Changing a minibinder against a Lysobacter alpha/beta hydrolase

The target is an alpha/beta hydrolase family protein from Lysobacter, possibly just one domain of it.

Target sequence: MPPPRSLYFHEDDHSQIELLPMAAWAHCQGTLASLHDFAQARFDGAGYSDMMVRPDAPQRLAELRLAPAAVAAAAAAQFPAYEEVWTGYSSSRTRCRGLRAWGEEGFALFADGDEARVEGLWLLADRWWPRHAPRIAALLRSLPQAGELLLVDWPWGHLFALSDAPALERWLAERTAES

Starting binder: MRKVAFLPRHYGDLPDEEAIARFERLKAKAEEEAKKEGLEAKASLTKDGGRNEISISIIDPRSYR

The two are predicted to dock like this:
Amino acid sequence: MPPPRSLYFHEDDHSQIELLPMAAWAHCQGTLASLHDFAQARFDGAGYSDMMVRPDAPQRLAELRLAPAAVAAAAAAQFPAYEEVWTGYSSSRTRCRGLRAWGEEGFALFADGDEARVEGLWLLADRWWPRHAPRIAALLRSLPQAGELLLVDWPWGHLFALSDAPALERWLAERTAES
Amino acid sequence: MRKVAFLPRHYGDLPDEEAIARFERLKAKAEEEAKKEGLEAKASLTKDGGRNEISISIIDPRSYR
């Protein structure tokens, strides 16, 4: 029997690119400004001398009641599913039973929740292969209620409505750039 | 789920003693913040390619159940 298709992600990469309700726009905008100010104040040439805890948006993705099967169908149309998702450190890994993932070659979409509820949608924060860009765009456009979603890229400071095609294409161009 | 924003994985030019001291300070701060929220802090100091790497997360442990 072949080994299960498994994904490991480093814990630092958790929820760094999120899909949230459009209603969370003001929260995301304010938090990005705070993160920018923190980064300017606390970088000392070797790294950050302090940490900032990012507050949760009061508007939760679960409030949209996205159908889990529709999310899975949108993802599976573009990328194969992983059978197992793991996180943690190299010597001590933990199975993530509340996460589903679809992806390949550095890209992944994660869905938090279960068969009844989608509680979170997020992407693995990485530079993706240029050939994946059309597939990632197609995935995101086909998500249920895509017109009610924003995307926030916390590390790179992007915020846009998923329905804003020019913004999506600009963001993807950056995430798939070879350097 | 809550994550610590913009803590990079490494502090490349820090001598080992300074990296350990910064790690212990940041780890303690993360543990205190997580405790206030009923959450869990996870922290790691490792070497990667000869450079010190600090990783810190604050997570809801129920996310993995």

Every structure here is computed, and every rise, fall or lack of change in affinity is a prediction rather than a measurement.

Round 1: what does R9H+R22G+Y64L do? The binder's Arg9 and Arg22 form salt bridges with target Asp13 and Asp44 respectively, and its Tyr64 rests against target Thr87 and Cys96.

Result: predicted affinity falls, so the starting binder remains the parent sequence, the best so far and the base for further changes. His9 shifts to target Tyr48 and Ser49, Gly22 makes no lasting contact, and Leu64 only grazes the surface. Losing the salt bridges is a likely cost, though the three changes cannot be separated.

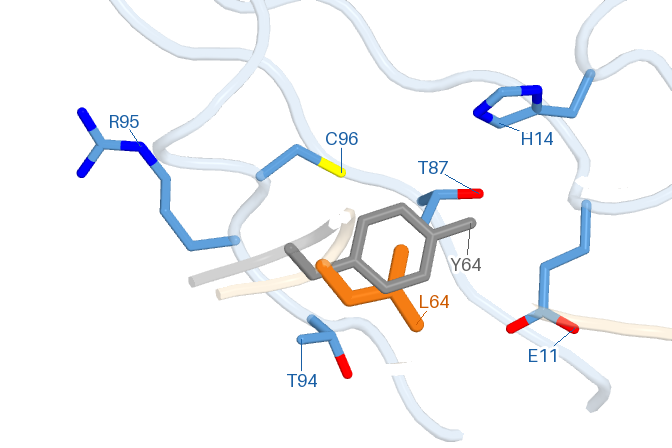
Y64L near target Thr87, Arg95 and Cys96, with the old side chain gray, the new one orange and target residues blue. Throughout, dashed lines are the polar contacts of just the one model drawn; the text counts only contacts that most of the models share.

Round 2: what about K29E? Lys29, on the binder's first helix, pairs with target Asp50 and lies against target Met51.

Result: predicted affinity decreases. Glu29 puts a negative charge beside Asp50, probably turning attraction into repulsion.

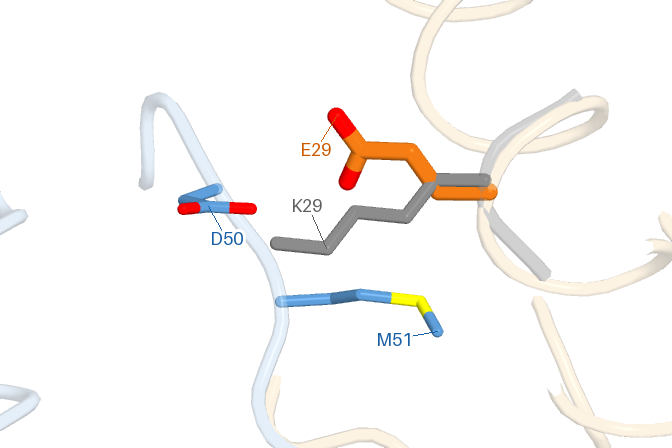
K29E with target Asp50 and Met51.

Round 3: how does K29Q+A43R+I58V fare? Besides Lys29, this replaces two binder strand residues: Ala43, which brushes target Tyr89, and Ile58, which brushes target Met51 and Val53.

Result: predicted affinity falls sharply, and the binder cannot be placed reliably. Glutamine cannot form the Asp50 salt bridge, but the strand changes may also disturb the binder's fold.

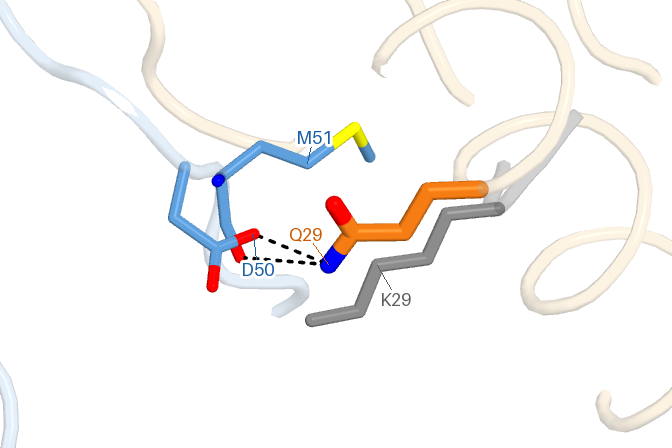
K29Q beside target Asp50 and Met51.

Round 4: what happens with A43P+I56N? The binder's Ala43 and Ile56 make only glancing contact with target Tyr89 and Asp12, respectively.

Result: there is a large fall in predicted affinity, with no dependable model of the complex. Proline interrupts a strand's hydrogen bonding and asparagine replaces a hydrophobic side chain, so the binder's own structure may suffer.

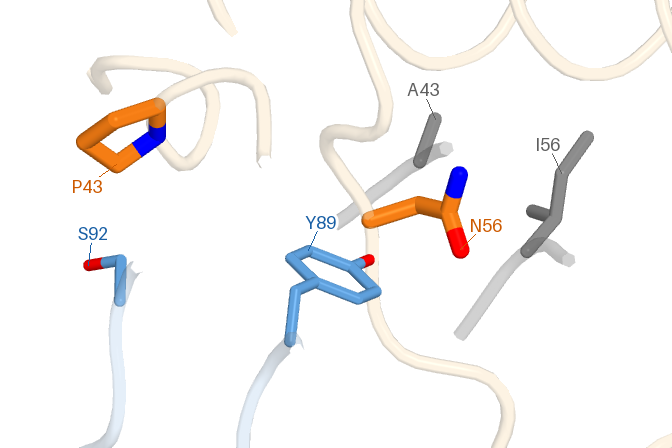
A43P+I56N laid onto the parent's pose, near target Tyr89 and Ser92.

Round 5: does K3R matter? The binder's Lys3 hydrogen-bonds to target Arg54, backbone to backbone.

Result: predicted affinity holds steady, and the change is not kept. Arg3 reaches target His14 and the backbone of target Glu11, while binder Val4 and Ala5 lose contacts, apparently an even trade.

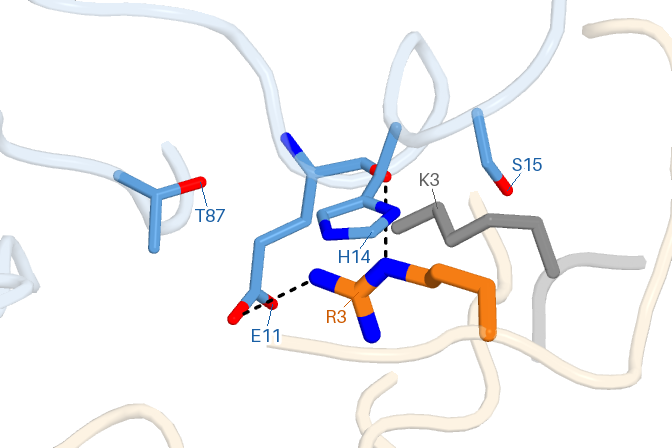
K3R near target Glu11 and His14, with the old binder laid onto the new pose.

Round 6: what comes of A5L+S44F? Binder Ala5 touches target Leu35 and bonds to the backbone of target Met52, while binder Ser44 sits against target Tyr89.

Result: predicted affinity is about the same, and the parent sequence stays. Leu5 moves to target Met51 and Val53, and Phe44 still meets Tyr89. Contacts lost at binder Lys3, Val4 and Phe6 may offset any gain from the added bulk.

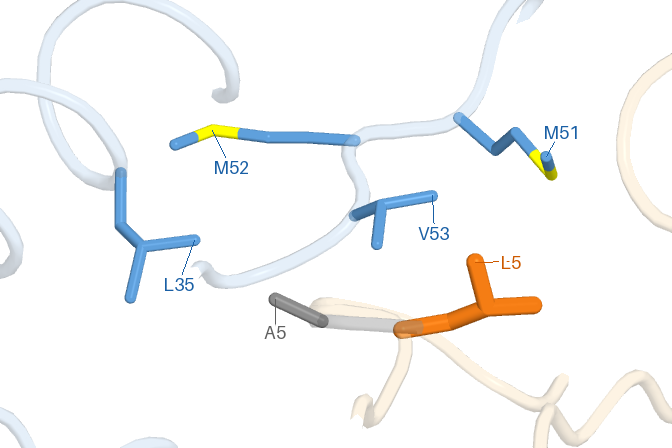
A5L among target Leu35, Met51, Met52 and Val53.

Round 7: how about L26H+I58W? The binder's Leu26 leans on target Asp50, and its Ile58 lies at the edge of target Met51 and Val53.

Result: predicted affinity decreases steeply, and no trustworthy pose emerges. A polar histidine or a bulky tryptophan could upset the packing between the binder's helix and strands, though neither is tested alone.

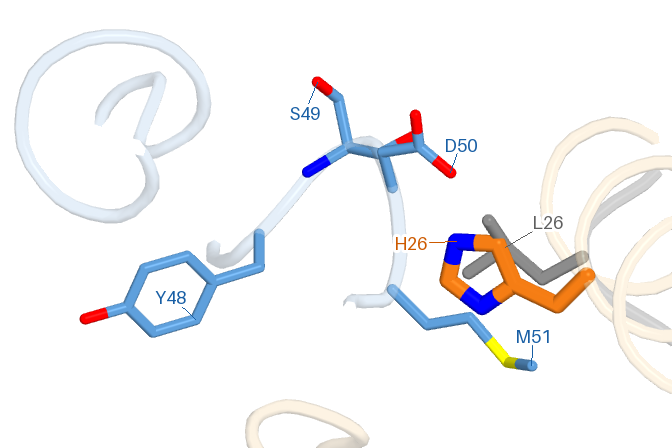
L26H beside target Tyr48, Ser49, Asp50 and Met51.

Round 8: what does A5I do? This again replaces the binder alanine that meets target Leu35 and Met52.

Result: predicted affinity is essentially unchanged, so Ala5 stays. Ile5 settles on target Met51 while binder Val4 leaves it, suggesting that a larger side chain merely reshuffles this loop.

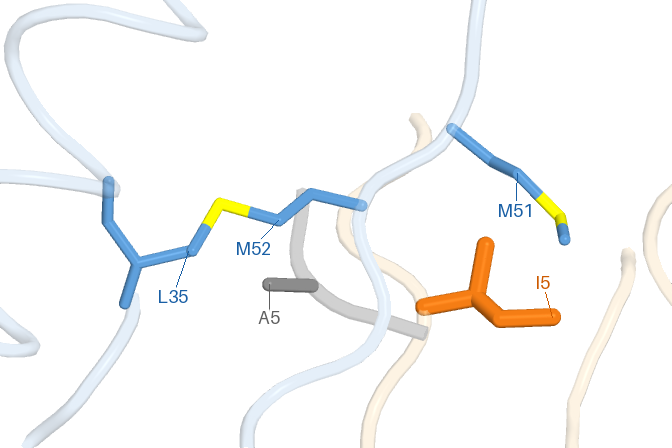
A5I with target Leu35, Met51 and Met52.

Round 9: what about S44E? Ser44, on the binder's first strand, contacts target Tyr89.

Result: predicted affinity rises, and this becomes the parent sequence. Glu44 keeps the Tyr89 contact and hydrogen-bonds to both the side chains and the backbone of target Ser90 and Ser91. Its carboxylate probably suits this loop's hydroxyl and amide groups, which serine does not reach and phenylalanine cannot pair with in this way.

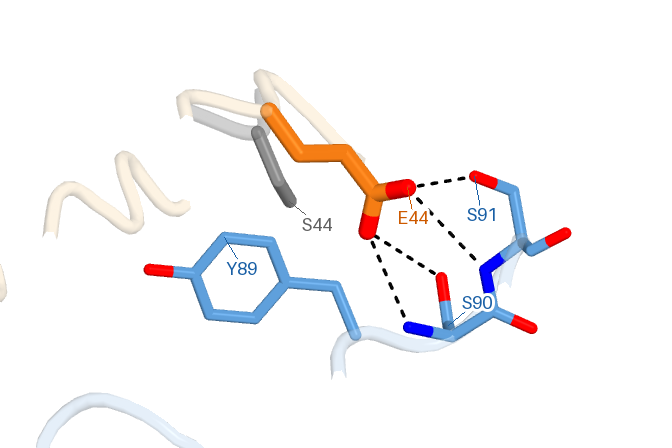
S44E with target Tyr89, Ser90 and Ser91.

Round 10: does H10K make a difference? The binder's His10 has no consistent contact with the target.

Result: predicted affinity stays level, and the change is dropped. Lys10 only skims target Ala46, so it seems to have little to act on.

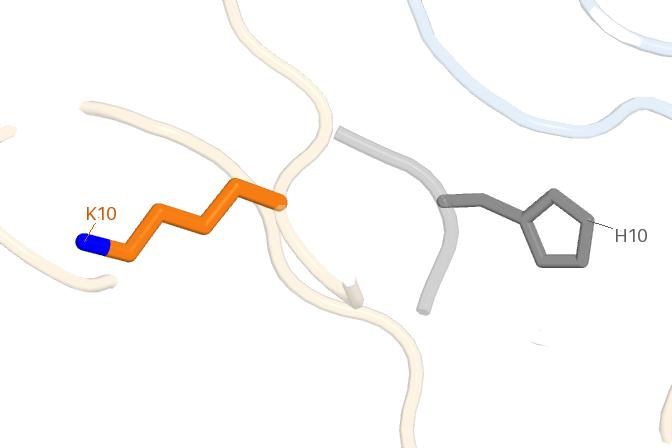
H10K with the old binder laid onto the new pose and no target residue close enough to draw.

Round 11: how does R9K+A30S fare? Binder Arg9 pairs with target Asp13 and both touches and hydrogen-bonds to target His10, while binder Ala30 rests on target Met51.

Result: predicted affinity falls. Lys9 keeps the salt bridge but loses His10, and Ser30 still touches Met51. Arginine's broad head group may fit better than lysine's amine, or a polar serine may suit the methionine poorly.

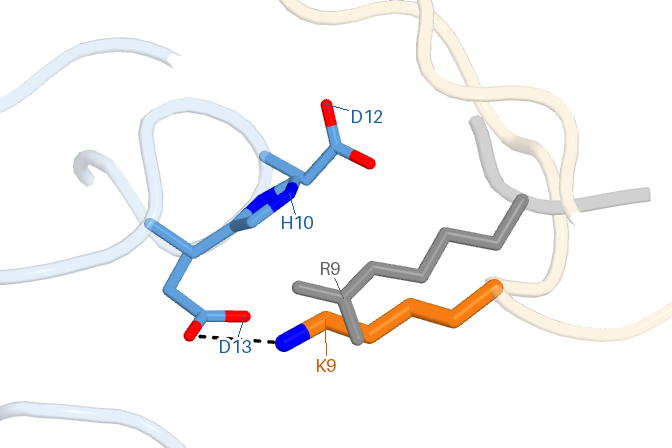
R9K with target His10, Asp12 and Asp13.

Round 12: what happens with E33Y? Glu33, on the binder's first helix, lies against target Val53.

Result: predicted affinity hardly moves, and Glu33 stays. Tyr33 makes the same contact, which suggests that neither a charge nor a ring matters much here.

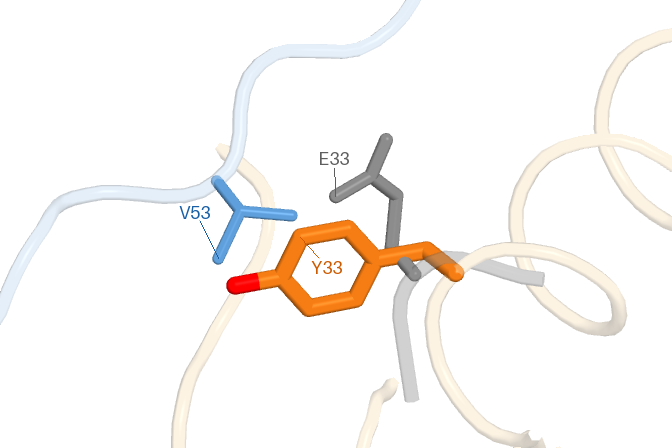
E33Y beside target Val53.

Round 13: what comes of V4N+H10N+S63L? Binder Val4 grazes target Gln16 and Met52, binder His10 has no regular partner, and binder Ser63 grazes target Gly98.

Result: predicted affinity is little changed, and the parent sequence stands. Asn4 bonds to target Arg54, Asn10 bonds to target Tyr48, and Leu63 nestles against target His14, Cys96 and Leu99. Binder Tyr64 gives up His14 and Cys96, so the tail may simply exchange one anchor for another.

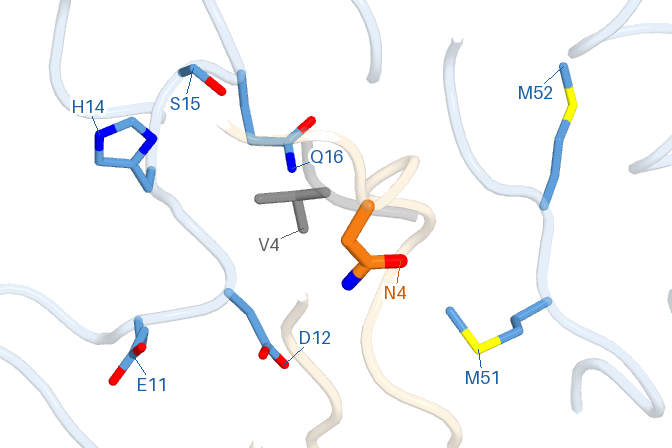
V4N near target His14, Gln16, Met51 and Met52.

Round 14: how about A5E+E44D+R65G? Binder Ala5 now lightly touches target Met52, binder Glu44 holds target Ser90 and Ser91, and binder Arg65 skims target Arg97 and Gly98.

Result: predicted affinity decreases, even though Glu5 gains a salt bridge with target Arg54. Binder Asp44 still bonds to the serine side chains but misses their backbone, and Gly65 makes little contact. Aspartate's shorter reach is a plausible cause, although it is not isolated.

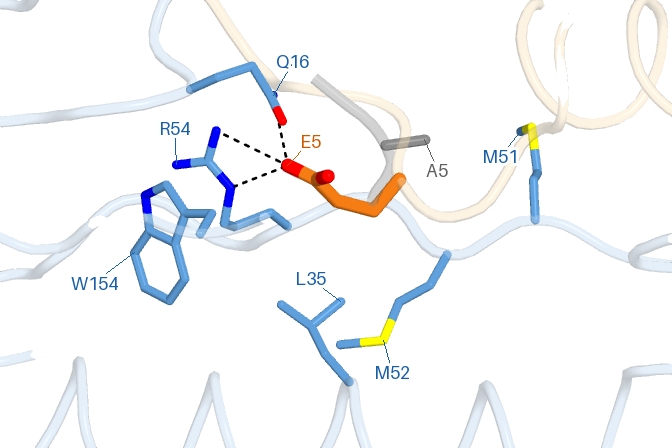
A5E near target Leu35, Met52 and Arg54.

Round 15: what does V4N do alone? The binder's Val4 has only faint contact with target Gln16 and Met52.

Result: predicted affinity is about even, so the change is not adopted. Asn4 hydrogen-bonds to target Asp56 and the backbone of target Arg54. Such bonds may do little more than replace those made with water.

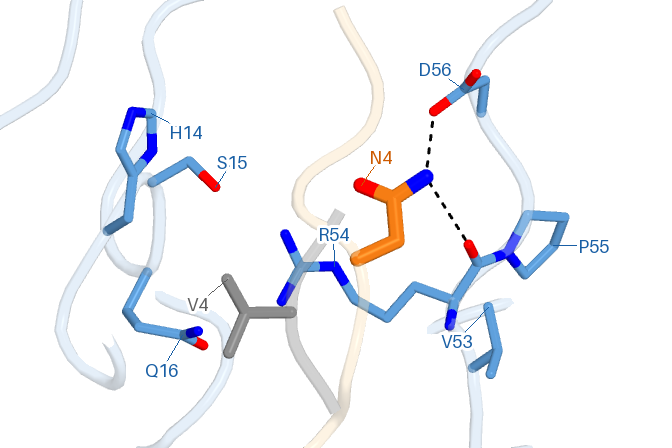
V4N near target Arg54, Pro55 and Asp56.

Round 16: what about M1Y+I59V? The binder's Met1 brushes target Asp56, and its Ile59 sits against target Glu11.

Result: predicted affinity increases, giving a new parent sequence. Tyr1 hydrogen-bonds to Glu11 and lies on target His14, while Val59 keeps the Glu11 contact. Binder Tyr64 shifts toward target His14, Leu99 and Asp112. The new ring and hydroxyl may help, but the credit belongs to the pair.

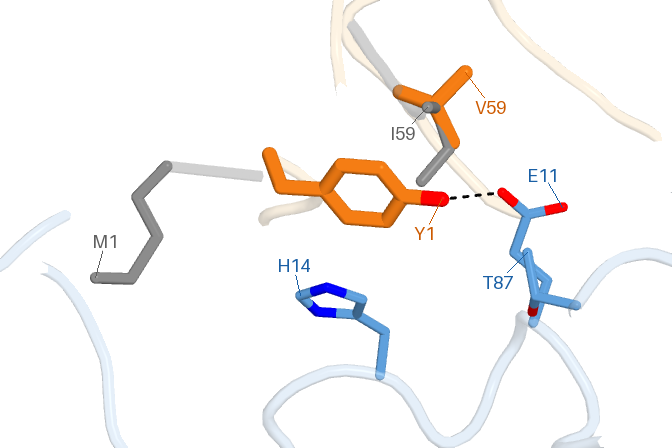
M1Y+I59V near target Glu11, His14 and Thr87, with the old binder laid onto the new pose.

Round 17: how does V4N+L7P+G12V fare? In this parent, binder Val4 touches target Met51, binder Leu7 touches target Tyr48, and binder Gly12 is just within reach of target Ala46.

Result: predicted affinity rises, and all three changes are carried forward. Asn4 pairs with the backbone of target Arg54, Pro7 contacts both Tyr48 and Met51, and Val12 remains peripheral. Binder Phe6 takes over the backbone bond to target Met52 from binder Ala5. V4N alone was neutral in the previous parent, so the gain may depend on proline or valine stiffening the loop.

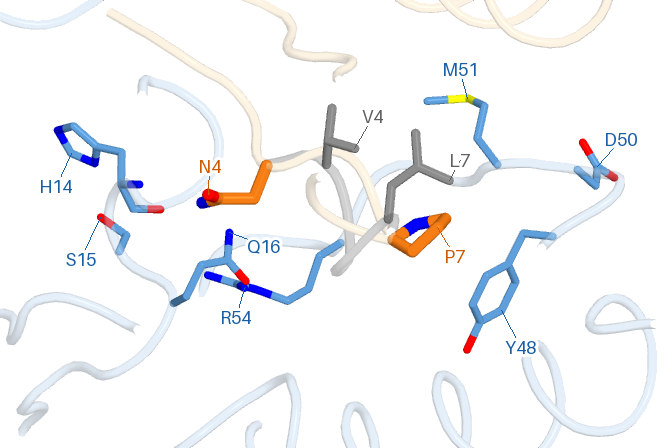
V4N+L7P near target Tyr48, Met51 and Arg54.

Round 18: what does R9Y do? The binder's Arg9 lies along target His10 and Asp12 and forms a salt bridge with target Asp13.

Result: predicted affinity is effectively unchanged, and Arg9 stays. Tyr9 covers the same residues and hydrogen-bonds to Asp13, suggesting that a broad hydrogen-bond donor can serve without a charge.

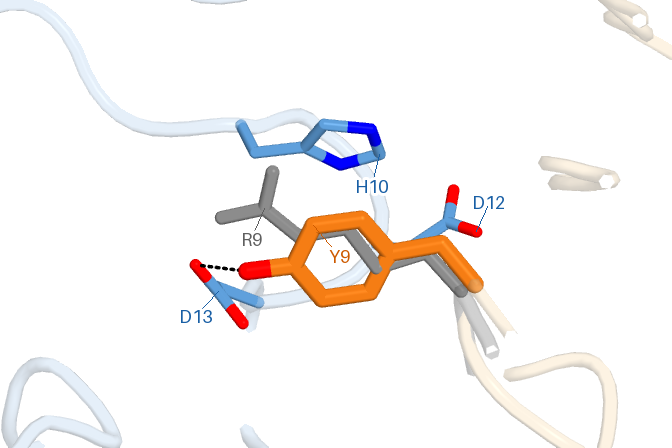
R9Y with target His10, Asp12 and Asp13.

The best design overall comes from round 17 and carries M1Y+V4N+L7P+G12V+S44E+I59V. Its predicted affinity is far higher than the starting binder's, and its interface is modelled with confidence.

Final binder: YRKNAFPPRHYVDLPDEEAIARFERLKAKAEEEAKKEGLEAKAELTKDGGRNEISISIVDPRSYR

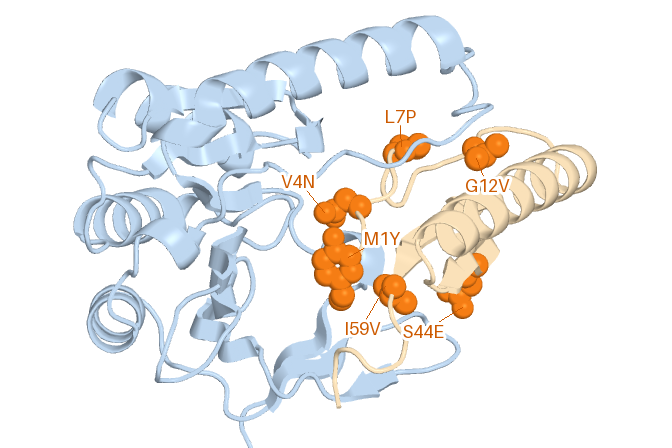
The whole final complex, with the target pale blue, the binder pale orange and side chains that differ from the start as orange spheres.

For this target, the predictions favor positive charges at binder positions 22, 29 and 42, facing target Asp44, Asp50 and Glu11, with the evidence clearest for Lys29. They favor glutamate at binder position 44, long enough to reach the backbone of target Ser90 and Ser91, and arginine or tyrosine at position 9, against target His10, Asp12 and Asp13.

Hydrophobic contact comes from binder Phe6, against target Leu35, Phe38, Tyr48 and Met52, and from binder Pro7, Leu26 and Ala30 around target Met51. Backbone bonds to target Met52 and Arg54 hold the binder's opening loop. Binder Tyr1 is favored together with Val59, though it ends up bonded to target Asp56, so its role is less certain.

The predictions argue against a negative charge beside target Asp50, and suggest caution about shortening binder Glu44 or removing Arg22. Extra hydrophobic bulk at binder position 5 brings no predicted gain. The largest predicted losses all involve changes to binder Ala43, Ile56 or Ile58, always in combination, so these strand positions look best left alone despite their slight side-chain contact with the target.